The binder covers a largely helical surface of UPF0342 protein LBA1592, where methionine, leucine, isoleucine and tyrosine side chains lie among glutamines, asparagines and a few charged residues. All structures and binding effects described here, however plausible, are computed rather than measured.

Target sequence: MINIYDSANKLAEDLTQTDQYKALADAVKVVQEDAESAALFKKMDELQTKIMQSQQTGQPLSEEDQQAYKDLNDQVQNNKQIVSLLQTEQSLYELLNDIQKTYSKPINDLYEDLRK

Starting minibinder, 73 residues: SFTEKEKQERAGFLLRQVLLISVEVKKATGGNVSQKQAEESKRKIRKLAAFLRVEEGGLQLFLKVLSIFVLGQ

Modelled complex:
Amino acid sequence: MINIYDSANKLAEDLTQTDQYKALADAVKVVQEDAESAALFKKMDELQTKIMQSQQTGQPLSEEDQQAYKDLNDQVQNNKQIVSLLQTEQSLYELLNDIQKTYSKPINDLYEDLRK
Amino acid sequence: SFTEKEKQERAGFLLRQVLLISVEVKKATGGNVSQKQAEESKRKIRKLAAFLRVEEGGLQLFLKVLSIFVLGQ
Repeated sequence: MINIYDSANKLAEDLTQTDQYKALADAVKVVQEDAESAALFKKMDELQTKIMQSQQTGQPLSEEDQQAYKDLNDQVQNNKQIVSLLQTEQSLYELLNDIQKTYSKPINDLYEDLRK
Repeated sequence: SFTEKEKQERAGFLLRQVLLISVEVKKATGGNVSQKQAEESKRKIRKLAAFLRVEEGGLQLFLKVLSIFVLGQ
């Protein structure tokens, strides 16, 4: 008997065993343990909140928020720990995207004859 | 549908990838971004936003941020 949620739980377990997940986990720990990097991550989190508020209210980003992005961009470029975190996130995203393509294929294949 | 927390986490990830692209483009071009590189950077952000199911208004705001700091506008 197939239970699709057992398969999903197994995938989640296997995901934690991948090189991509382990690299991200290590990068997160490095950032947490470095006060300057942790503070920089919090600045990214604060700016993301302001961007969401701007989109929800329809108000443009203030000049202060635009300047905060410029300052943040410069700080990120000079922080190896943060750049490594961003790179490992990208690698995990690519893996997740590949997994999505894999499980989506049989669904997409159902429509193939209708498109002919 | 996504909770507010899930929307925040996705927006955070998207912002972080915009910042990574800015780092990579500056390193590759020294700050002189070609039109081809700018279009490729925008395409990456659009694909990521689609994967994360980010709303169109949010996507356009992140694309504007990228254009200002990658293209120097």

The binder's first helix supplies most of the interface, meeting target Met44, Tyr69, Leu72, Leu86 and Glu89. Its second helix rests against target Tyr93, and its third against target Ile51 and Tyr69. Each step modifies the parent, meaning the best design so far.

## Step 1: L61K

L61K, in the third helix, leaves predicted affinity about the same. The leucine lies against target Ile51 and Leu61, whereas the lysine hydrogen-bonds to target Ser54 and the backbone of Gln59. The polar gains may offset the lost hydrophobic contact, and the parent is retained.

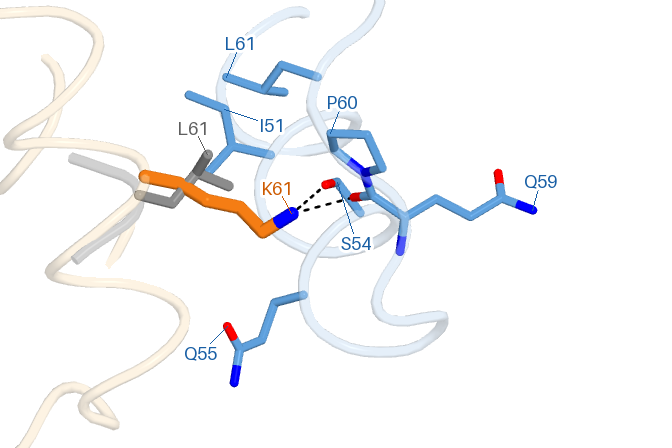
L61K, with the old side chain gray, the new one orange, and target residues including Ile51, Ser54, Gln59 and Leu61 blue. Here and below, any dashes link polar atoms that lie close in one sampled model; the text follows the consensus of the predictions, so the two can differ.

## Step 2: F69Y

The predicted effect of F69Y, late in the third helix, is neutral. Both rings touch target Tyr69, but the tyrosine trades contact with target Lys70 for a hydrogen bond to Gln66. The exchange appears even, and phenylalanine stays.

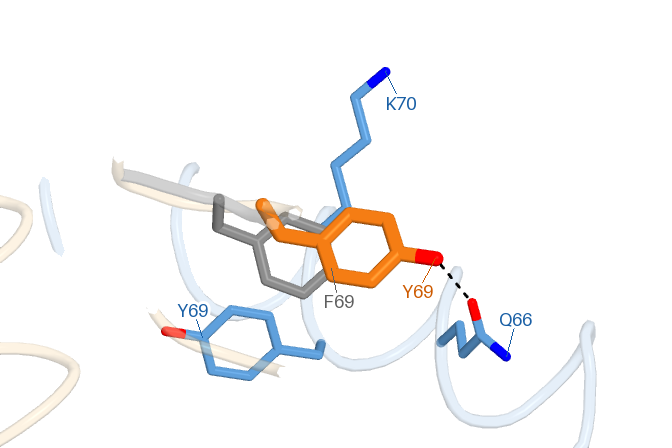
F69Y beside target Gln66, Tyr69 and Lys70.

## Step 3: Q8E

With Q8E in the first helix, the variant matches the parent in silico. Glutamate keeps both the backbone hydrogen bond to target Gln48 and the contact with Met52. Its charge finds no new partner, and the replacement is not kept.

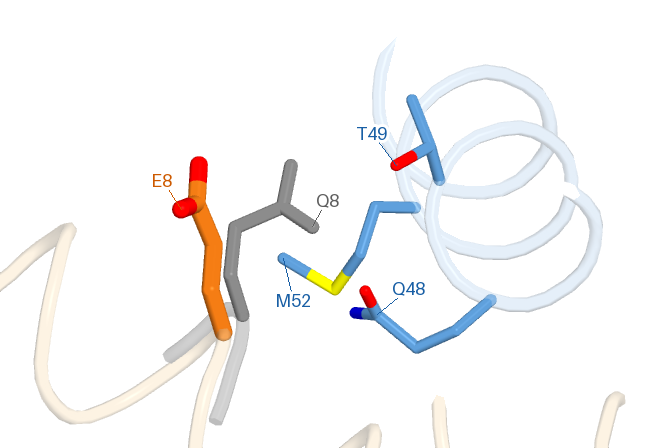
Q8E with target Gln48, Thr49 and Met52.

## Step 4: L19K

Predicted affinity falls with L19K, in the first helix. The leucine sits among target Met44, Tyr69, Leu72 and Asn73; lysine hydrogen-bonds to Asn73 but loses Met44. A charged group probably suits this mostly hydrophobic site poorly, and leucine is retained.

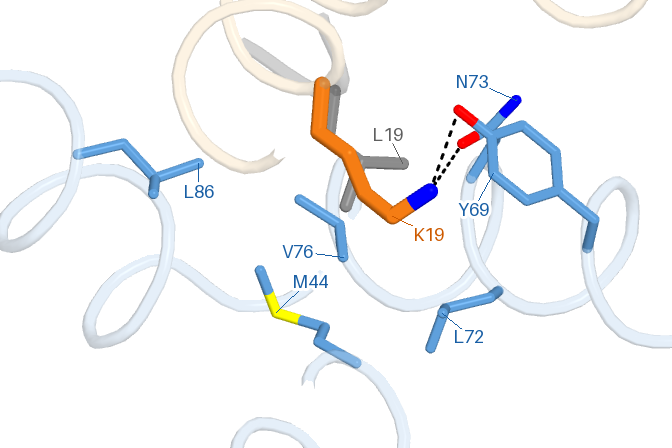
L19K among target Met44, Tyr69, Leu72 and Asn73.

## Step 5: L15F

L15F, one turn earlier, outperforms the parent in silico. Phenylalanine keeps the leucine's contacts with target Leu47, Gln48 and Tyr69, gives up Ile51, and reaches Met44 and Leu72. The larger ring plausibly fills this hydrophobic patch more fully. Binder Lys26 also gains a salt bridge to target Asp74. L15F is carried forward.

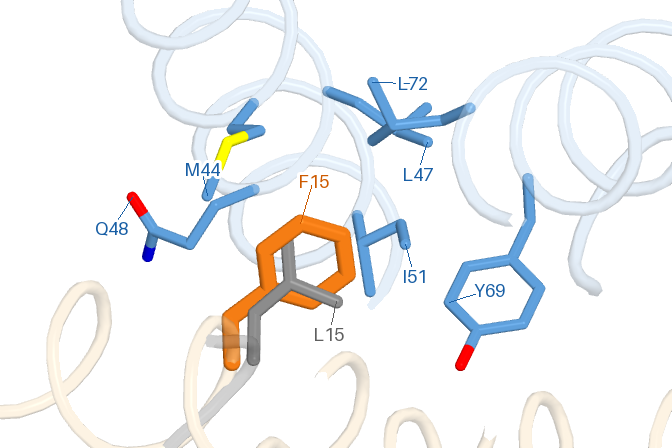
L15F among target Met44, Leu47, Gln48, Ile51, Tyr69 and Leu72.

## Step 6: E24L

E24L makes no appreciable difference to predicted binding. This first-helix glutamate only grazes target Gln87 and Gln90, and leucine only grazes Gln87. The position seems too peripheral for added hydrophobicity to help, and the parent stands.

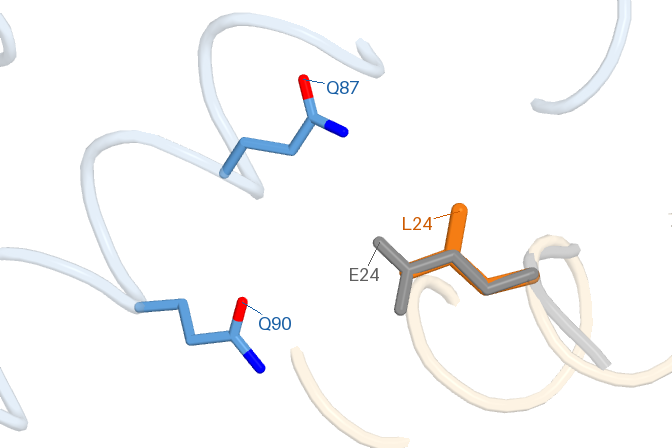
E24L near target Gln87 and Gln90.

## Step 7: Q8F

Predicted affinity holds level with Q8F. In the current parent, binder Gln8 hardly reaches the target, while phenylalanine lies against target Asp45, Gln48, Thr49 and Met52 and makes a backbone hydrogen bond to Gln48. Covering this largely polar patch with a ring may be worth little, and glutamine stays.

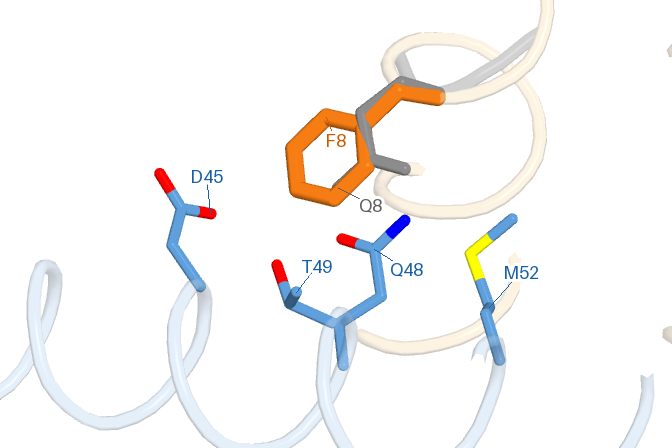
Q8F with target Asp45, Gln48, Thr49 and Met52.

## Step 8: G58V

The predicted effect of G58V, early in the third helix, is strongly positive. Local contacts do not explain it, since glycine only skims target Met52 and Gln55, and valine only Met52. Replacing a flexible glycine may steady the helix or adjust how the binder sits. Elsewhere, binder Val18 and Ser22 gain contacts with target Tyr69. This variant becomes the parent.

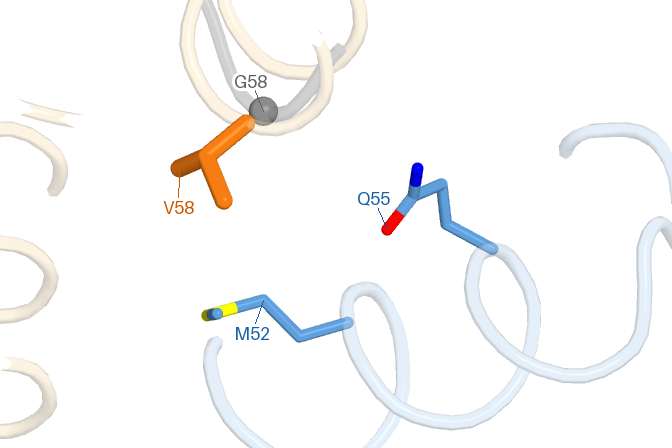
G58V near target Met52 and Gln55.

## Step 9: G57S

The neighbouring replacement G57S is predicted to bind about as well as the parent. Glycine brushes target Gln55, and serine has no lasting contact with the target, so neither seems to contribute much directly. Glycine remains.

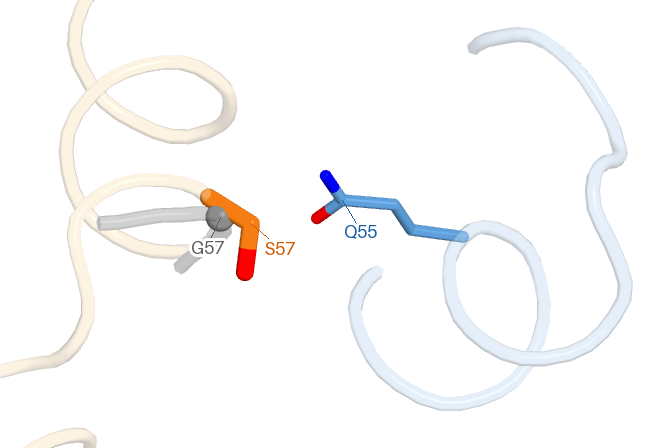
G57S with target Gln55.

## Step 10: S22A

S22A, in the first helix, underperforms in silico. Serine rests against target Tyr69 and hydrogen-bonds to it, whereas alanine has no hydroxyl and only grazes target Asn73. Binder Val18 also loses its backbone hydrogen bond to target Tyr69. These polar contacts may help seat this parent, which is retained.

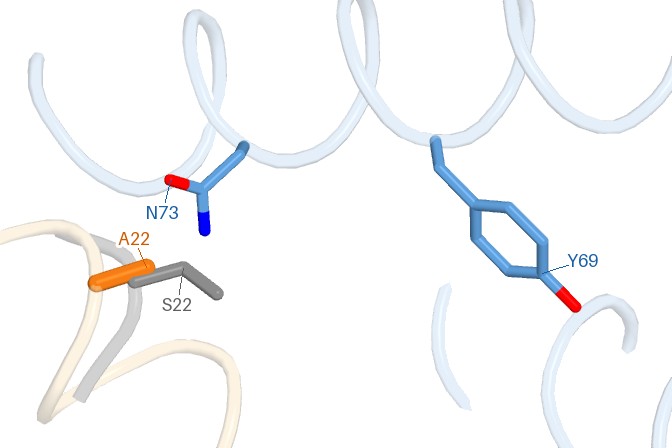
S22A beside target Tyr69 and Asn73.

## Step 11: A11G, L20Q and F51D

When A11G and L20Q in the first helix accompany F51D in the second, predicted affinity falls sharply. Binder Gly11 largely loses the alanine's contact with target Met52. Binder Gln20 keeps target Leu86 and hydrogen-bonds to Gln90, but lacks the leucine's packing against Gln87 and Gln90. Binder Asp51 exchanges ring contacts with target Tyr93, Leu96 and Gln100 for a hydrogen bond to Tyr93.

A less stable helix and lost hydrophobic surface could both contribute, but no single replacement can be blamed. None is kept.

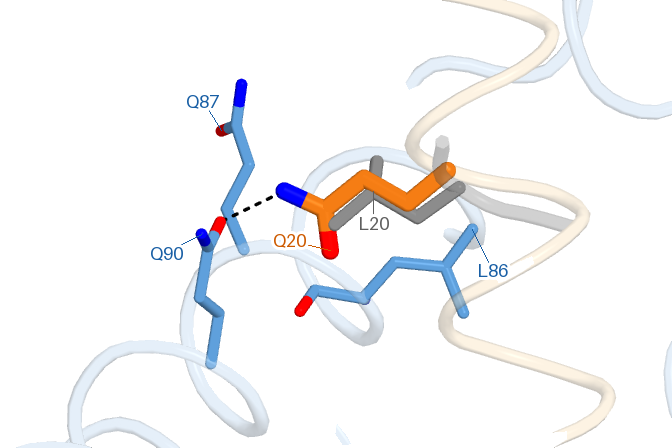
L20Q with target Leu86, Gln87 and Gln90.

## Step 12: F51S, F62L and F69I

The variant combining F51S, F62L and F69I is predicted to bind better. Binder Ser51 hydrogen-bonds to target Tyr93 in place of the ring's packing. In the third helix, position 62 shifts from target Met52 to Ile51, and binder Ile69 keeps target Tyr69 and Asn73 while releasing Lys70.

Elsewhere, binder Phe15 picks up target Met44 and Leu72 again, although binder Ser22 loses its hydrogen bond to target Tyr69. Smaller side chains may let the helices settle more favorably, but their individual effects cannot be separated. All three are carried forward.

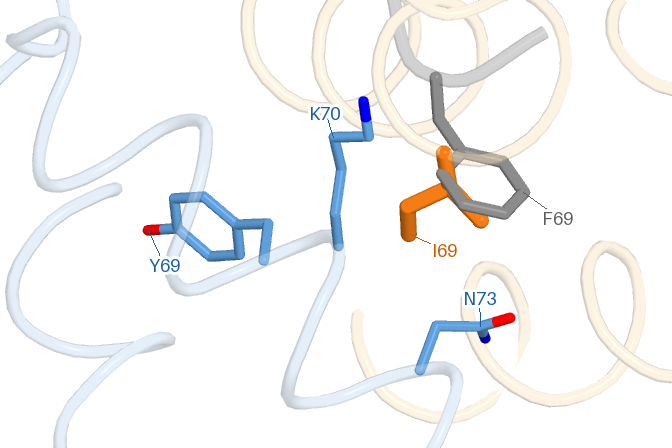
F69I with target Tyr69, Lys70 and Asn73.

## Step 13: F13A, V58M and V65I

Together, F13A, V58M and V65I have a neutral predicted effect. In the first helix, binder Ala13 keeps target Tyr93 but loses Glu89. In the third, binder Met58 adds target Ile51, and binder Ile65 adds target Ile51 and Leu61. Gains and losses may cancel, or each may be small. The parent is unchanged.

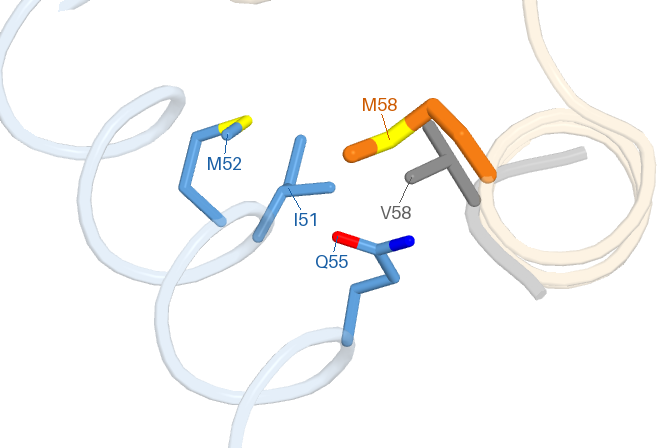
V58M with target Ile51, Met52 and Gln55.

## Step 14: V23I

V23I, in the first helix, performs on a par with the parent in silico. Valine touches target Gln77, and the larger isoleucine also reaches Val76. The extra hydrophobic contact appears too modest to matter, and valine stays.

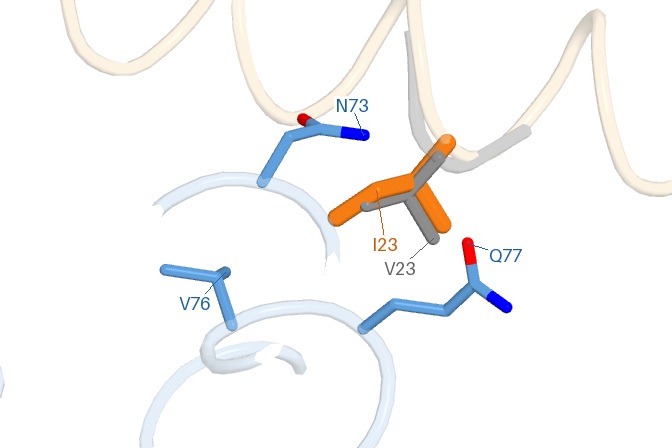
V23I near target Asn73, Val76 and Gln77.

## Step 15: F13A, V23I and T29S

Combining F13A, V23I and T29S in the first helix leaves predicted affinity essentially unchanged. Binder Ala13 again loses target Glu89, binder Ile23 again adds target Val76, and position 29 makes no stable target contact in either form. Since V23I alone is neutral, the ring of binder Phe13 seems dispensable. The set is not adopted.

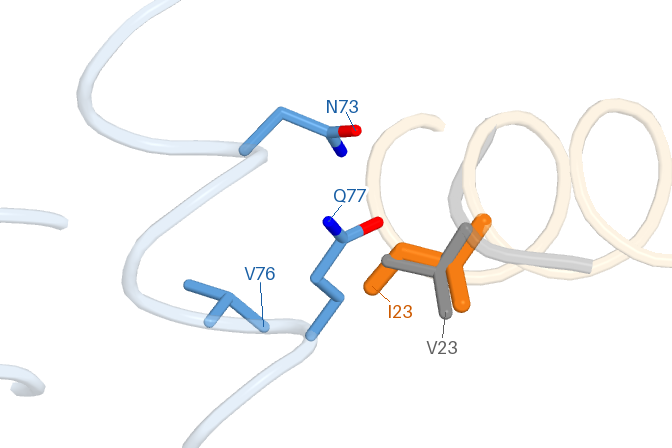
V23I in the combined variant, with target Asn73, Val76 and Gln77.

## Step 16: Q8R

Q8R is predicted to bind neither better nor worse. Arginine keeps the backbone hydrogen bond to target Gln48 and adds a salt bridge to Asp45 and a hydrogen bond to Thr49. Competition from water may limit their value at this edge of the interface, and the parent is kept.

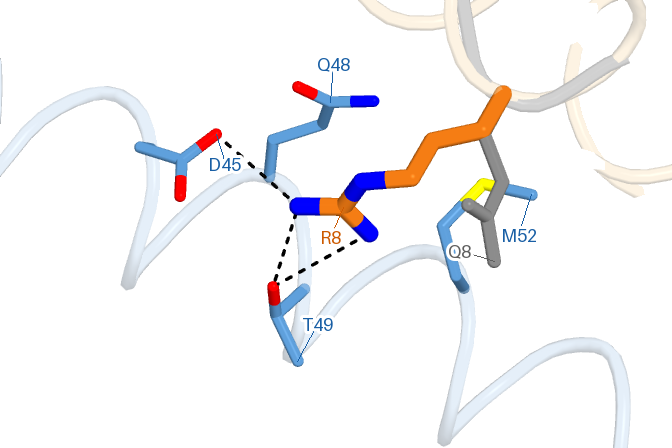
Q8R with target Asp45, Gln48, Thr49 and Met52.

## The final design and the target's preferences

The best design comes from step 12 and carries L15F, F51S, G58V, F62L and F69I. It is predicted to bind far better than the start, and its interface is modelled with confidence.

Final sequence: SFTEKEKQERAGFLFRQVLLISVEVKKATGGNVSQKQAEESKRKIRKLAASLRVEEGVLQLLLKVLSIIVLGQ

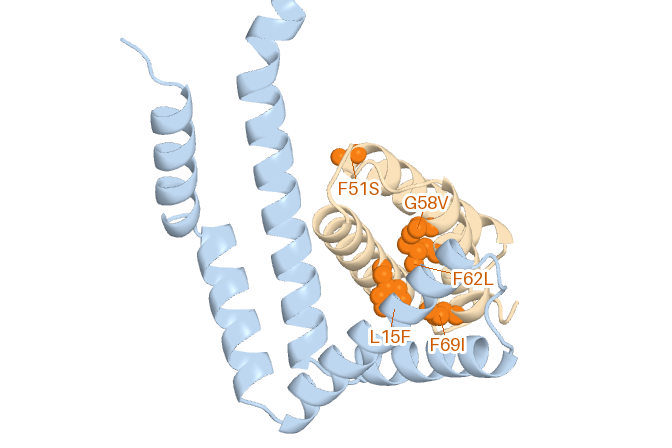
The final complex, with the target pale blue, the binder pale orange, and side chains that differ from the start as orange spheres.

The predictions favor a hydrophobic face on the binder's first helix: aromatic Phe15 and aliphatic Leu19 against target Met44 and Leu72, and binder Leu20 against target Leu86. Polar residues flank this face. Binder Arg16 and Lys26 pair with target Glu89 and Asp74, and binder Gln17 hydrogen-bonds to target Gln90, although these three positions are never varied.

On the third helix, the predictions strongly favor valine over glycine at position 58, near target Met52 and Gln55. Aliphatic binder Leu62 and Ile69, facing target Ile51 and Tyr69, are favored over phenylalanines as a set with binder Ser51 beside target Tyr93.

They disfavor lysine at binder position 19, alanine in place of serine at 22 in the parent tested, and the combination of A11G, L20Q and F51D. Extra contacts at binder positions 8 and 23 bring no predicted gain.